Designing a minibinder against Cmr5

How can a small protein cover a patch of greasy side chains while accommodating the charges around it? That is the problem posed by this helical site on Cmr5, a protein associated with the type III-B CRISPR RAMP module, here from Desulfobacteria. Methionines, leucines and a phenylalanine lie among amides, lysines and glutamates.

The target sequence is: MKTLAQRRSEFVLDQLRTVRGNHTEFEKLTMGLPAMILQNGLGHTLAFLLAKAGNEPNDRHRAAFNIIAGWLREQQVLSEITPAPVMRALSSMDQGKYLTGQREALKVLEWVKRYAKAGLFA

The starting binder, 90 residues long, is: MNELARAYFRELLFSNGFDPKKEAKDIRKKIKKLGKKSGLDSEKVEYLLKKMEKAKTKEEGLKYFVRLMRYIIKVNPDAFLEVFEDVILP

The two are predicted to dock like this:
């Protein structure tokens, strides 16, 4: 049986293999996201990532969005990872579930930091 | 910012050994690297950094740290990401 920490680790490894472009810039982005989540909240942070990514599916901001939203779907905080439904769900979910999502986003970002520093992309 | 999120933020920082003087020193270096193109008001930034450095308690230091975070994220979110990397999750 896998622990929650083991599941976070495996999820992040799988996701890092799909990160394209400048890996140093992706690492820098994700190192600052925890502070942004705590200062502005999970919802505003995800909206920021979508705005920066624009129409670019391989943009590092979209990769960060996909990792956070994908993990929250794995944890059943979100039911899907499509941007508009995600933003709607965050605006309507109860406070307990929202805070669980924020904690899990922070935890998965710890693994992103660890593995990105180790160069575990593709 | 809701009350639970702010309480969690405070608890996380303090449990990770938040040191307002060290943080102010690190932040000042990063803001100097960003230069004038960051759009940050150097007098306002320096005022808040000095308040953090002169804080007599962690609570006072946190007060000015949060004001600085709020200012920078409003003016330039990209600068915010760079300045506050590793502050929360060491």

The binder meets the site with its first, fourth and fifth helices and its final loop. Each candidate makes one substitution in the baseline, the best binder so far. All structures and effects come from computation, and none has been confirmed by experiment.

Is Ala5 to Asn likely to hurt the interaction? Yes, it is predicted to hurt badly. Ala5, in the binder's first helix, only grazes the target's Gln102, and with Asn the model cannot place the binder reliably. Asparagine is larger and less suited to helices, so crowding or a weakened helix may be responsible.

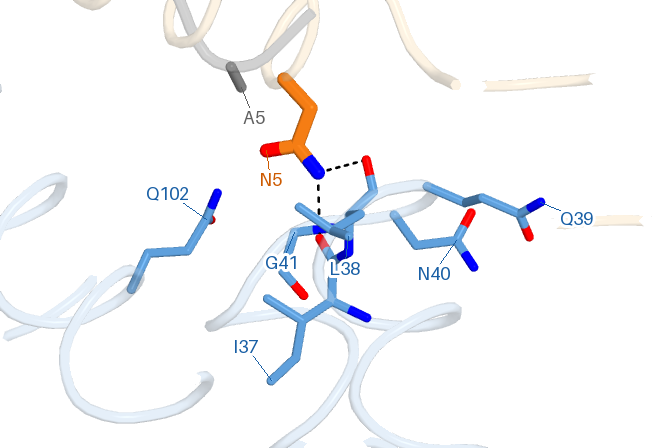
Ala5 to Asn, with the old side chain in gray, the new one in orange, and target residues including Leu38, Gln39 and Gln102 in blue. In every panel, a dashed line is a polar contact in that particular model; only those that persist from model to model count as bonds in the text.

Could Leu81 to Gln weaken binding? Yes, the predicted loss is large. From the fifth helix, Leu81 nestles against the target's Gly32, Leu33, Met36 and Phe48, whereas the Gln variant finds no dependable binding position. An amide probably gives up water here without finding polar partners in return.

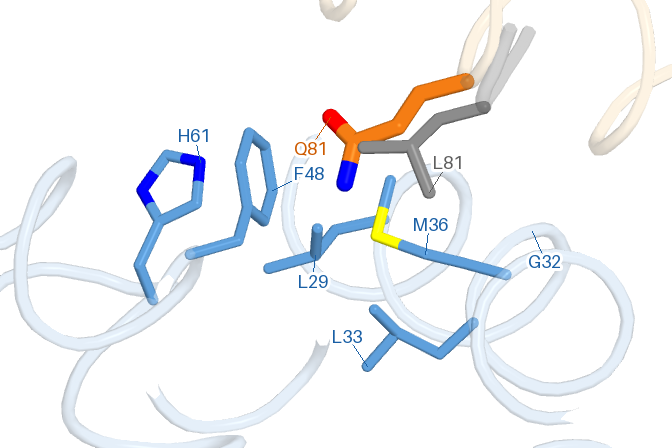
Leu81 to Gln beside the target's Gly32, Leu33, Met36 and Phe48.

Would Arg70 to Ala count as affinity maturation? No, predicted affinity erodes sharply. Arg70, in the fourth helix, merely brushes the target's Gln39, yet the Ala variant's placement becomes uncertain. So faint a contact does not explain the loss.

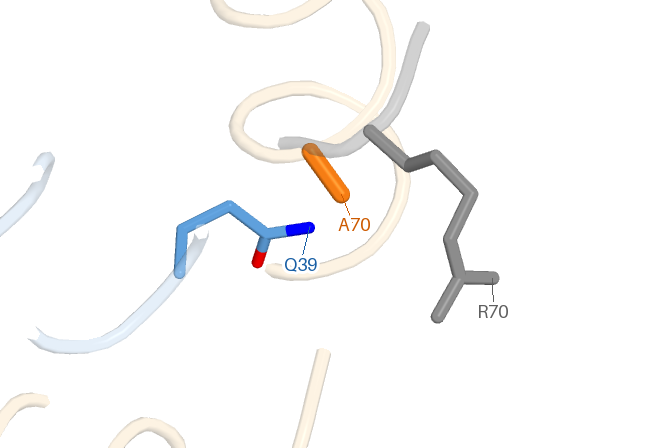
Arg70 to Ala near the target's Gln39.

Does Glu85 to Ala enhance affinity over the baseline? No, the modelled affinity is greatly diminished. Glu85, in the final loop, rests against the target's Met31, and with Ala no convincing complex forms in the model. A methyl group may offer too little surface, or the loop may need a polar residue here.

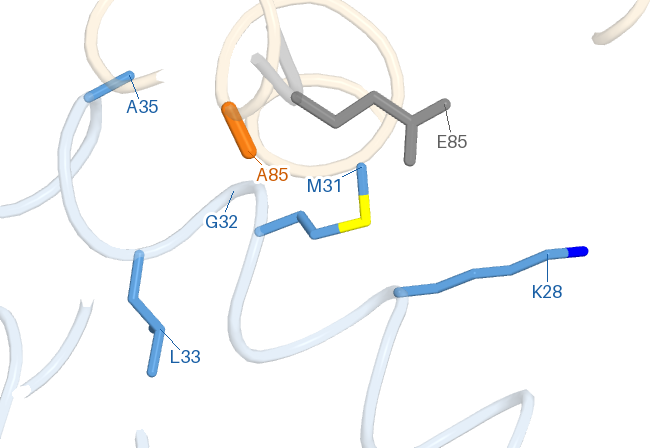
Glu85 to Ala near the target's Lys28, Met31 and Gly32.

Should we expect Phe80 to Met to harm the interaction? Yes, the predicted harm is severe. Phe80, in the fifth helix, lies against the target's Ala35, Met36 and Gln39, while the Met variant has no well-defined position. Both side chains are hydrophobic, which suggests that the ring's breadth and rigidity matter.

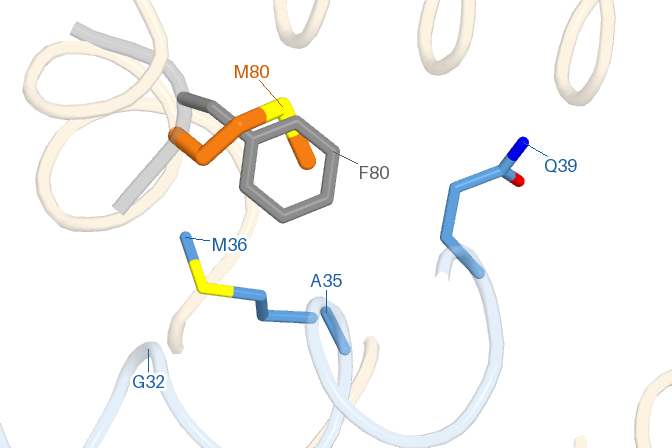
Phe80 to Met beside the target's Ala35, Met36 and Gln39.

Might Leu12 to Met loosen the binder's hold? Yes, considerably, according to the prediction. Leu12, in the first helix, has only a glancing contact with the target's Leu38, but Met leaves the binding arrangement in doubt. The contact offers little explanation; leucine may instead be supporting the binder's own fold.

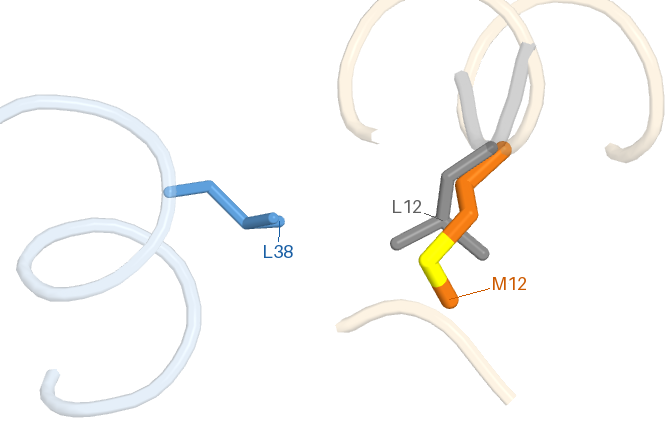
Leu12 to Met near the target's Leu38.

Is Phe80 to Ser an affinity-maturing change? No, computed affinity falls a long way. Serine is too small to cover the target's Ala35, Met36 and Gln39 as the ring does, and the model settles on no trustworthy complex. Together with the Met result, this points to a need for a broad, flat side chain.

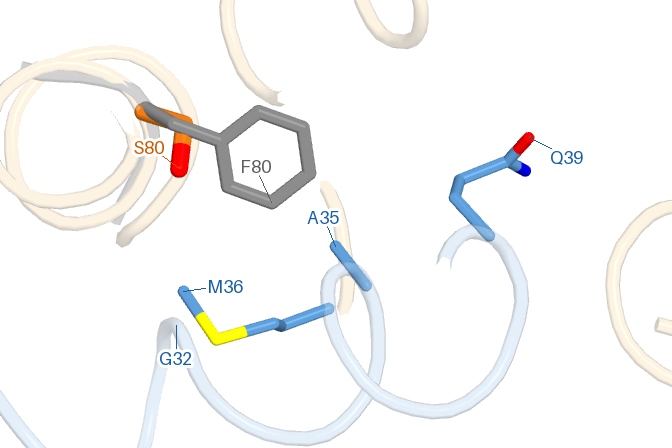
Phe80 to Ser beside the target's Ala35, Met36 and Gln39.

Does the Asp86 to Pro variant bind better than the baseline? No, it is predicted to bind far less well. Asp86, in the final loop, sits just within reach of the target's Met31 and Lys113, and the Pro variant cannot be placed with confidence. Proline removes both a negative charge and a backbone NH while restricting the loop, and any of these could matter.

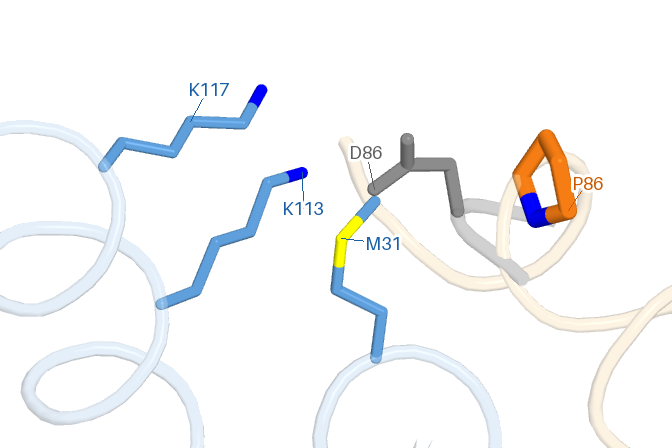
Asp86 to Pro near the target's Met31, Lys113 and Lys117.

Is Glu85 to Asn likely to hurt the interaction? No, it is predicted to help, and this candidate becomes the baseline. Asn85 leans on the target's Met31 just as Glu85 does, so that contact alone does not explain the gain. Since Ala fares poorly here, a compact amide may suit the loop by keeping hydrogen-bonding ability while shedding charge.

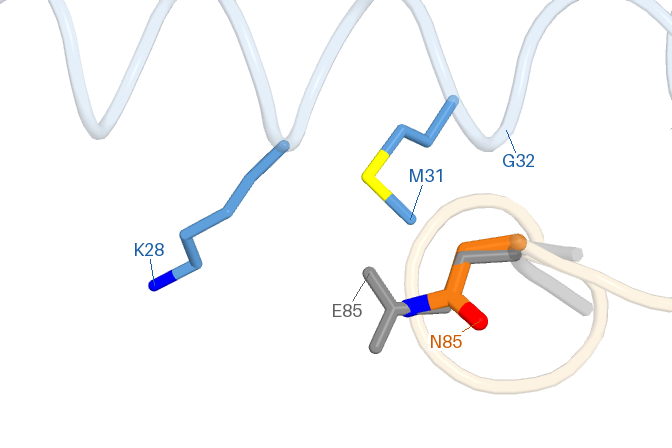
Glu85 to Asn near the target's Lys28, Met31 and Gly32.

Could Leu81 to Val weaken binding? Yes, the model expects it to, and Leu81 stays. Valine keeps the target's Phe48 and picks up Leu29, but loses Gly32, Leu33 and Met36. The binder's Glu82 gains a salt bridge to the target's Lys28, while its Met1 and Ile73 slip off the target's Gln39. With Gln also unfavorable, this position seems to need both leucine's reach and its nonpolar character.

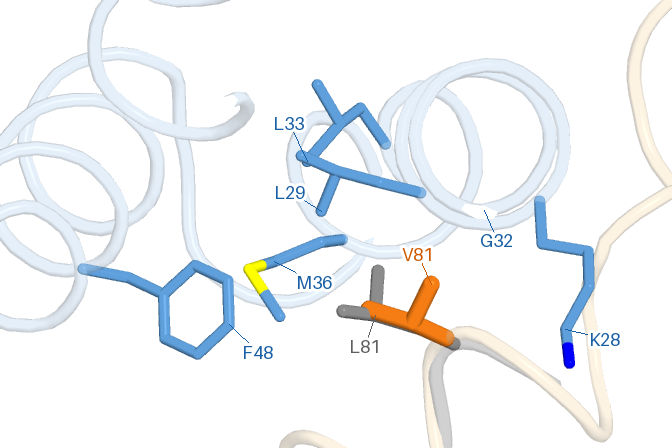
Leu81 to Val among the target's Leu29, Gly32, Leu33, Met36 and Phe48.

Would Phe9 to Met mature affinity? Yes, the predicted gain is large, and Met9 joins Asn85 in the baseline. Old and new side chains both press on the target's Leu38 from the first helix. Meanwhile the binder's Leu4 loses its packing with the target's Leu99, and its Tyr8 with Leu38. A flexible chain may fit against Leu38 more comfortably than a ring, though the contacts themselves do not account for the improvement.

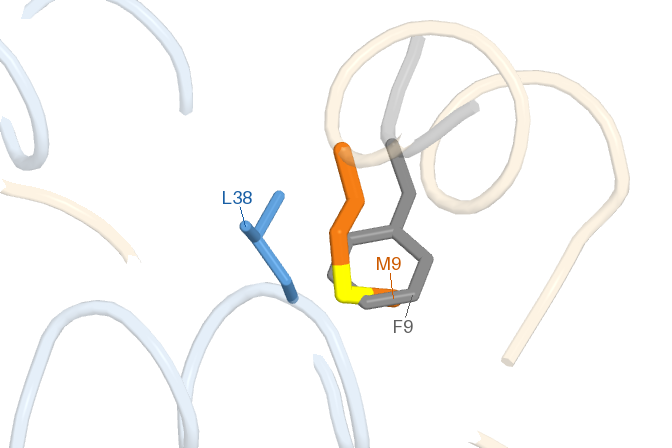
Phe9 to Met beside the target's Leu38.

Does Met69 to Ser enhance affinity? No, predicted affinity is much diminished. Met69, in the fourth helix, packs against the target's Ala35 and Gln39, and serine trades that for a hydrogen bond to Gln39. The binder's Leu4 regains the target's Leu99, but its Met1 loses packing with Leu38 and Gln39, along with a backbone hydrogen bond to the latter. The new bond apparently cannot repay these losses.

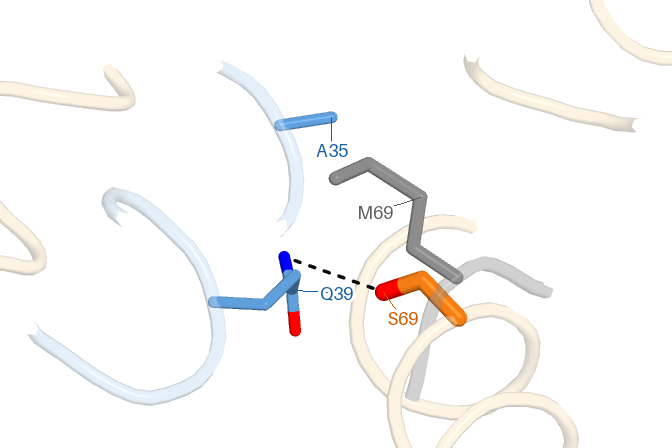
Met69 to Ser beside the target's Ala35 and Gln39.

Is Pro77 to Val likely to damage the interaction? Yes, the computed damage is heavy. Either residue touches the target's Phe48, but with Val the binder's Ile73 leaves the target's Asn40, while its Leu4 returns to Leu99. These modest changes hardly explain the loss. Proline often suits the start of a helix, and here it may set the angle of the fifth.

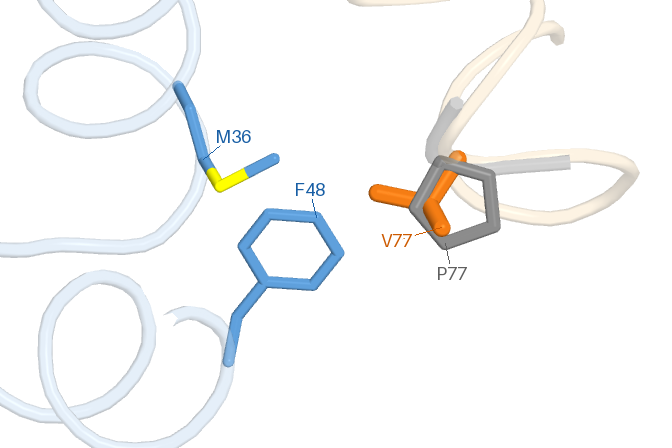
Pro77 to Val beside the target's Met36 and Phe48.

Could Leu89 to Phe weaken the complex? Yes, the model predicts a much weaker one. Leu89, near the tip of the final loop, packs against the target's Pro34 and Glu110, and its backbone hydrogen-bonds to Lys113. Phe89 makes no lasting contact, and the binder shifts, losing the backbone bond from its Met1 to the target's Gln39 and the packing of its Met69 on Ala35. The ring is probably too bulky for leucine's niche.

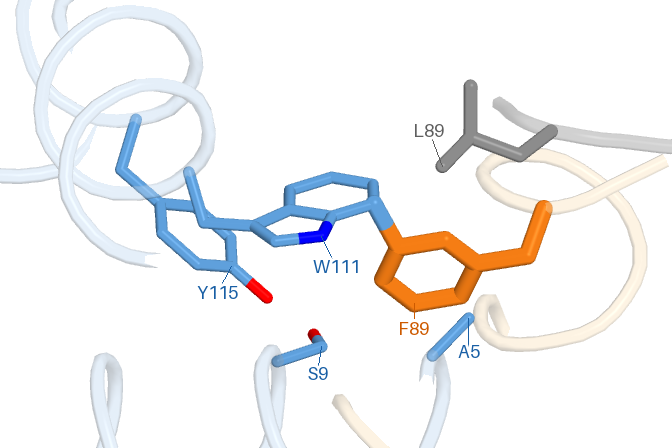
Leu89 to Phe, shown with the target's Ala5, Ser9, Trp111 and Tyr115.

Can Met69 to Leu be considered affinity-maturing? No, it erodes predicted affinity steeply. Methionine lies along the target's Ala35 and Gln39, whereas the Leu variant yields no reliable arrangement. Leucine keeps the hydrophobicity that serine lacks, so the two results suggest that methionine's long, unbranched shape is also important.

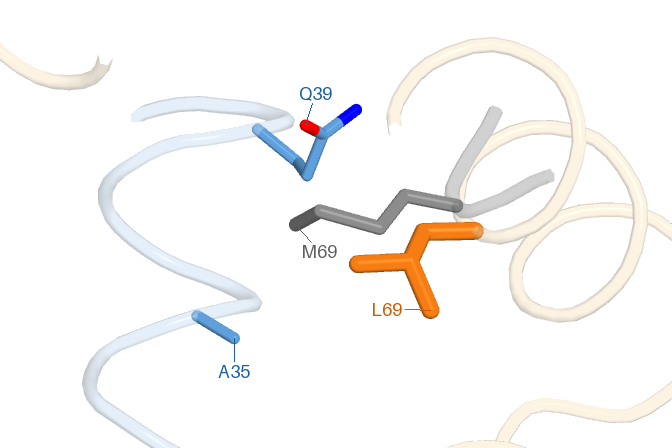
Met69 to Leu beside the target's Ala35 and Gln39.

Does the Asn85 to Leu variant improve on the baseline's affinity? No, its modelled affinity is far lower. Asn85 sits against the target's Met31, which might seem to invite a greasy partner, yet with Leu the binder's position becomes unclear. Ala and Leu both do poorly where Glu and Asn are accepted, implying that this loop position needs a polar group.

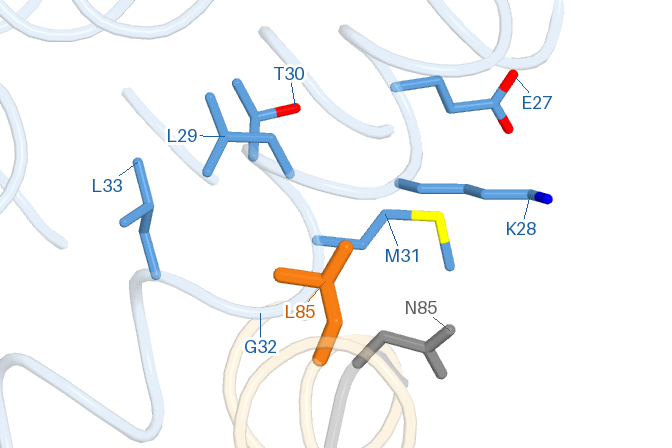
Asn85 to Leu near the target's Lys28, Met31 and Gly32.

Should we expect Leu4 to Glu to hurt the interaction? No, it should help, by the model's estimate, and Glu4 enters the baseline. Both side chains only skim the target's Gln95 and Leu99 from the first helix. Farther away, the binder's Asp86 settles against the target's Met31, and its Glu82 forms a salt bridge with Lys28, albeit near the target's like-charged Glu25. The benefit may be indirect, perhaps a small reseating of the binder.

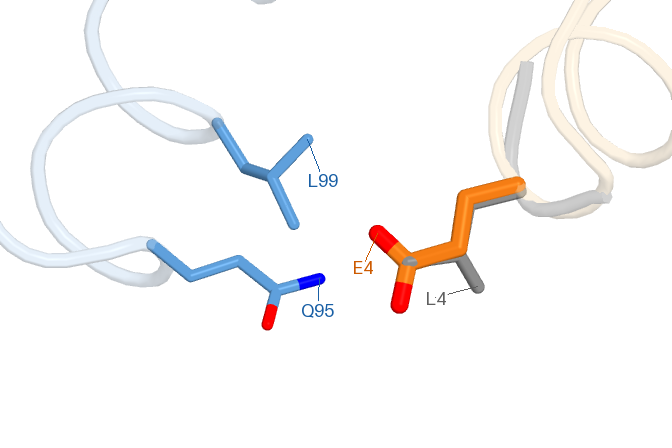
Leu4 to Glu near the target's Gln95 and Leu99.

Could Asp86 to Glu weaken binding? Yes, the predicted weakening is large. In this baseline, Asp86 packs against the target's Met31, shares a backbone hydrogen bond with it, and forms salt bridges with Lys113 and Lys117. Glu86 holds no stable contact, and the binder moves. Its Glu4 reaches the target's Leu38 and its Tyr8 finds Pro34 and the Met31 backbone, but Tyr8 leaves Leu106 and the binder's Met1 lets go of Gln39. The charge is unchanged, so aspartate's exact length probably matters, and the Pro result also fits a need for precise geometry.

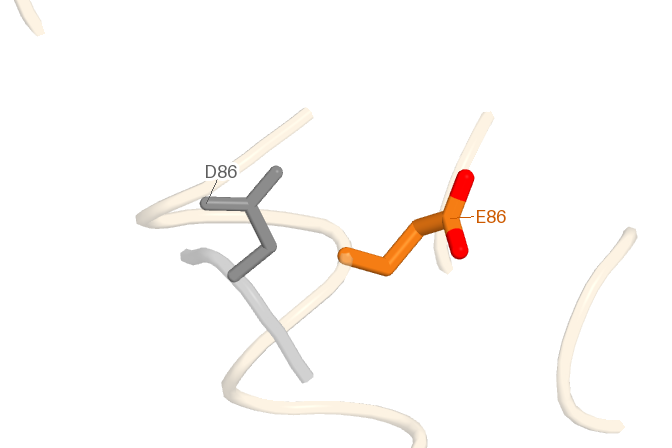
Asp86 to Glu, showing the old and new side chains.

The best design carries Glu85 to Asn, Phe9 to Met and Leu4 to Glu. Its interface is modelled with confidence, and it is predicted to bind far better than the starting binder.

Its sequence is: MNEEARAYMRELLFSNGFDPKKEAKDIRKKIKKLGKKSGLDSEKVEYLLKKMEKAKTKEEGLKYFVRLMRYIIKVNPDAFLEVFNDVILP

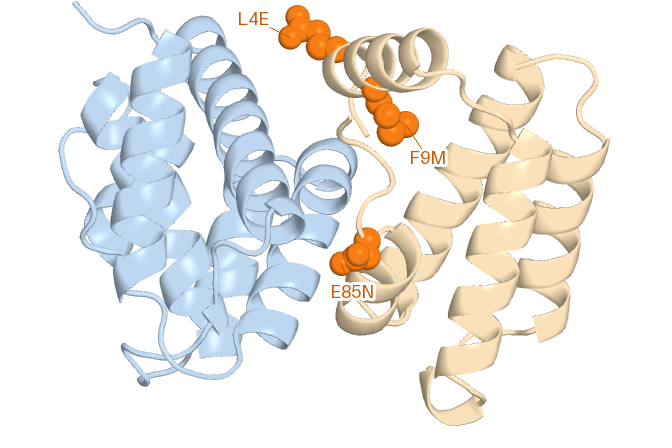
The final complex, with the target in pale blue, the binder in pale orange, and the substituted side chains as orange spheres.

What, then, does this target want? The predictions favor a closely fitted hydrophobic center. That means the binder's Leu81 against the target's Gly32, Leu33, Met36 and Phe48, an aromatic Phe80 over Ala35 and Met36, an unbranched Met69 along Ala35 and Gln39, and a flexible Met9 at Leu38. The binder's Pro77 is favored beside the target's Phe48, and its Leu89 against Pro34, Leu109 and Glu110. The binder's Met1, Tyr8, Ile73 and Ile88 add packing, though their alternatives are untested.

Around that center, the predictions favor well-placed polar groups. In the final model, the binder's Asn85 hydrogen-bonds to the backbone of the target's Lys28, and its short Asp86 pairs with Lys113 and Lys117. The binder's Asp78 and Glu82 meet the target's Lys52 and Lys28, respectively, while Glu is preferred to Leu at the lightly engaged binder position 4.

The predictions argue against putting polar residues in the binder's hydrophobic center, making position 85 nonpolar, or lengthening or stiffening position 86. They also counsel care with residues that barely meet the target, such as the binder's Leu12 and Arg70, and with swaps that look conservative, since similar chemistry in a different shape is often costly in these models.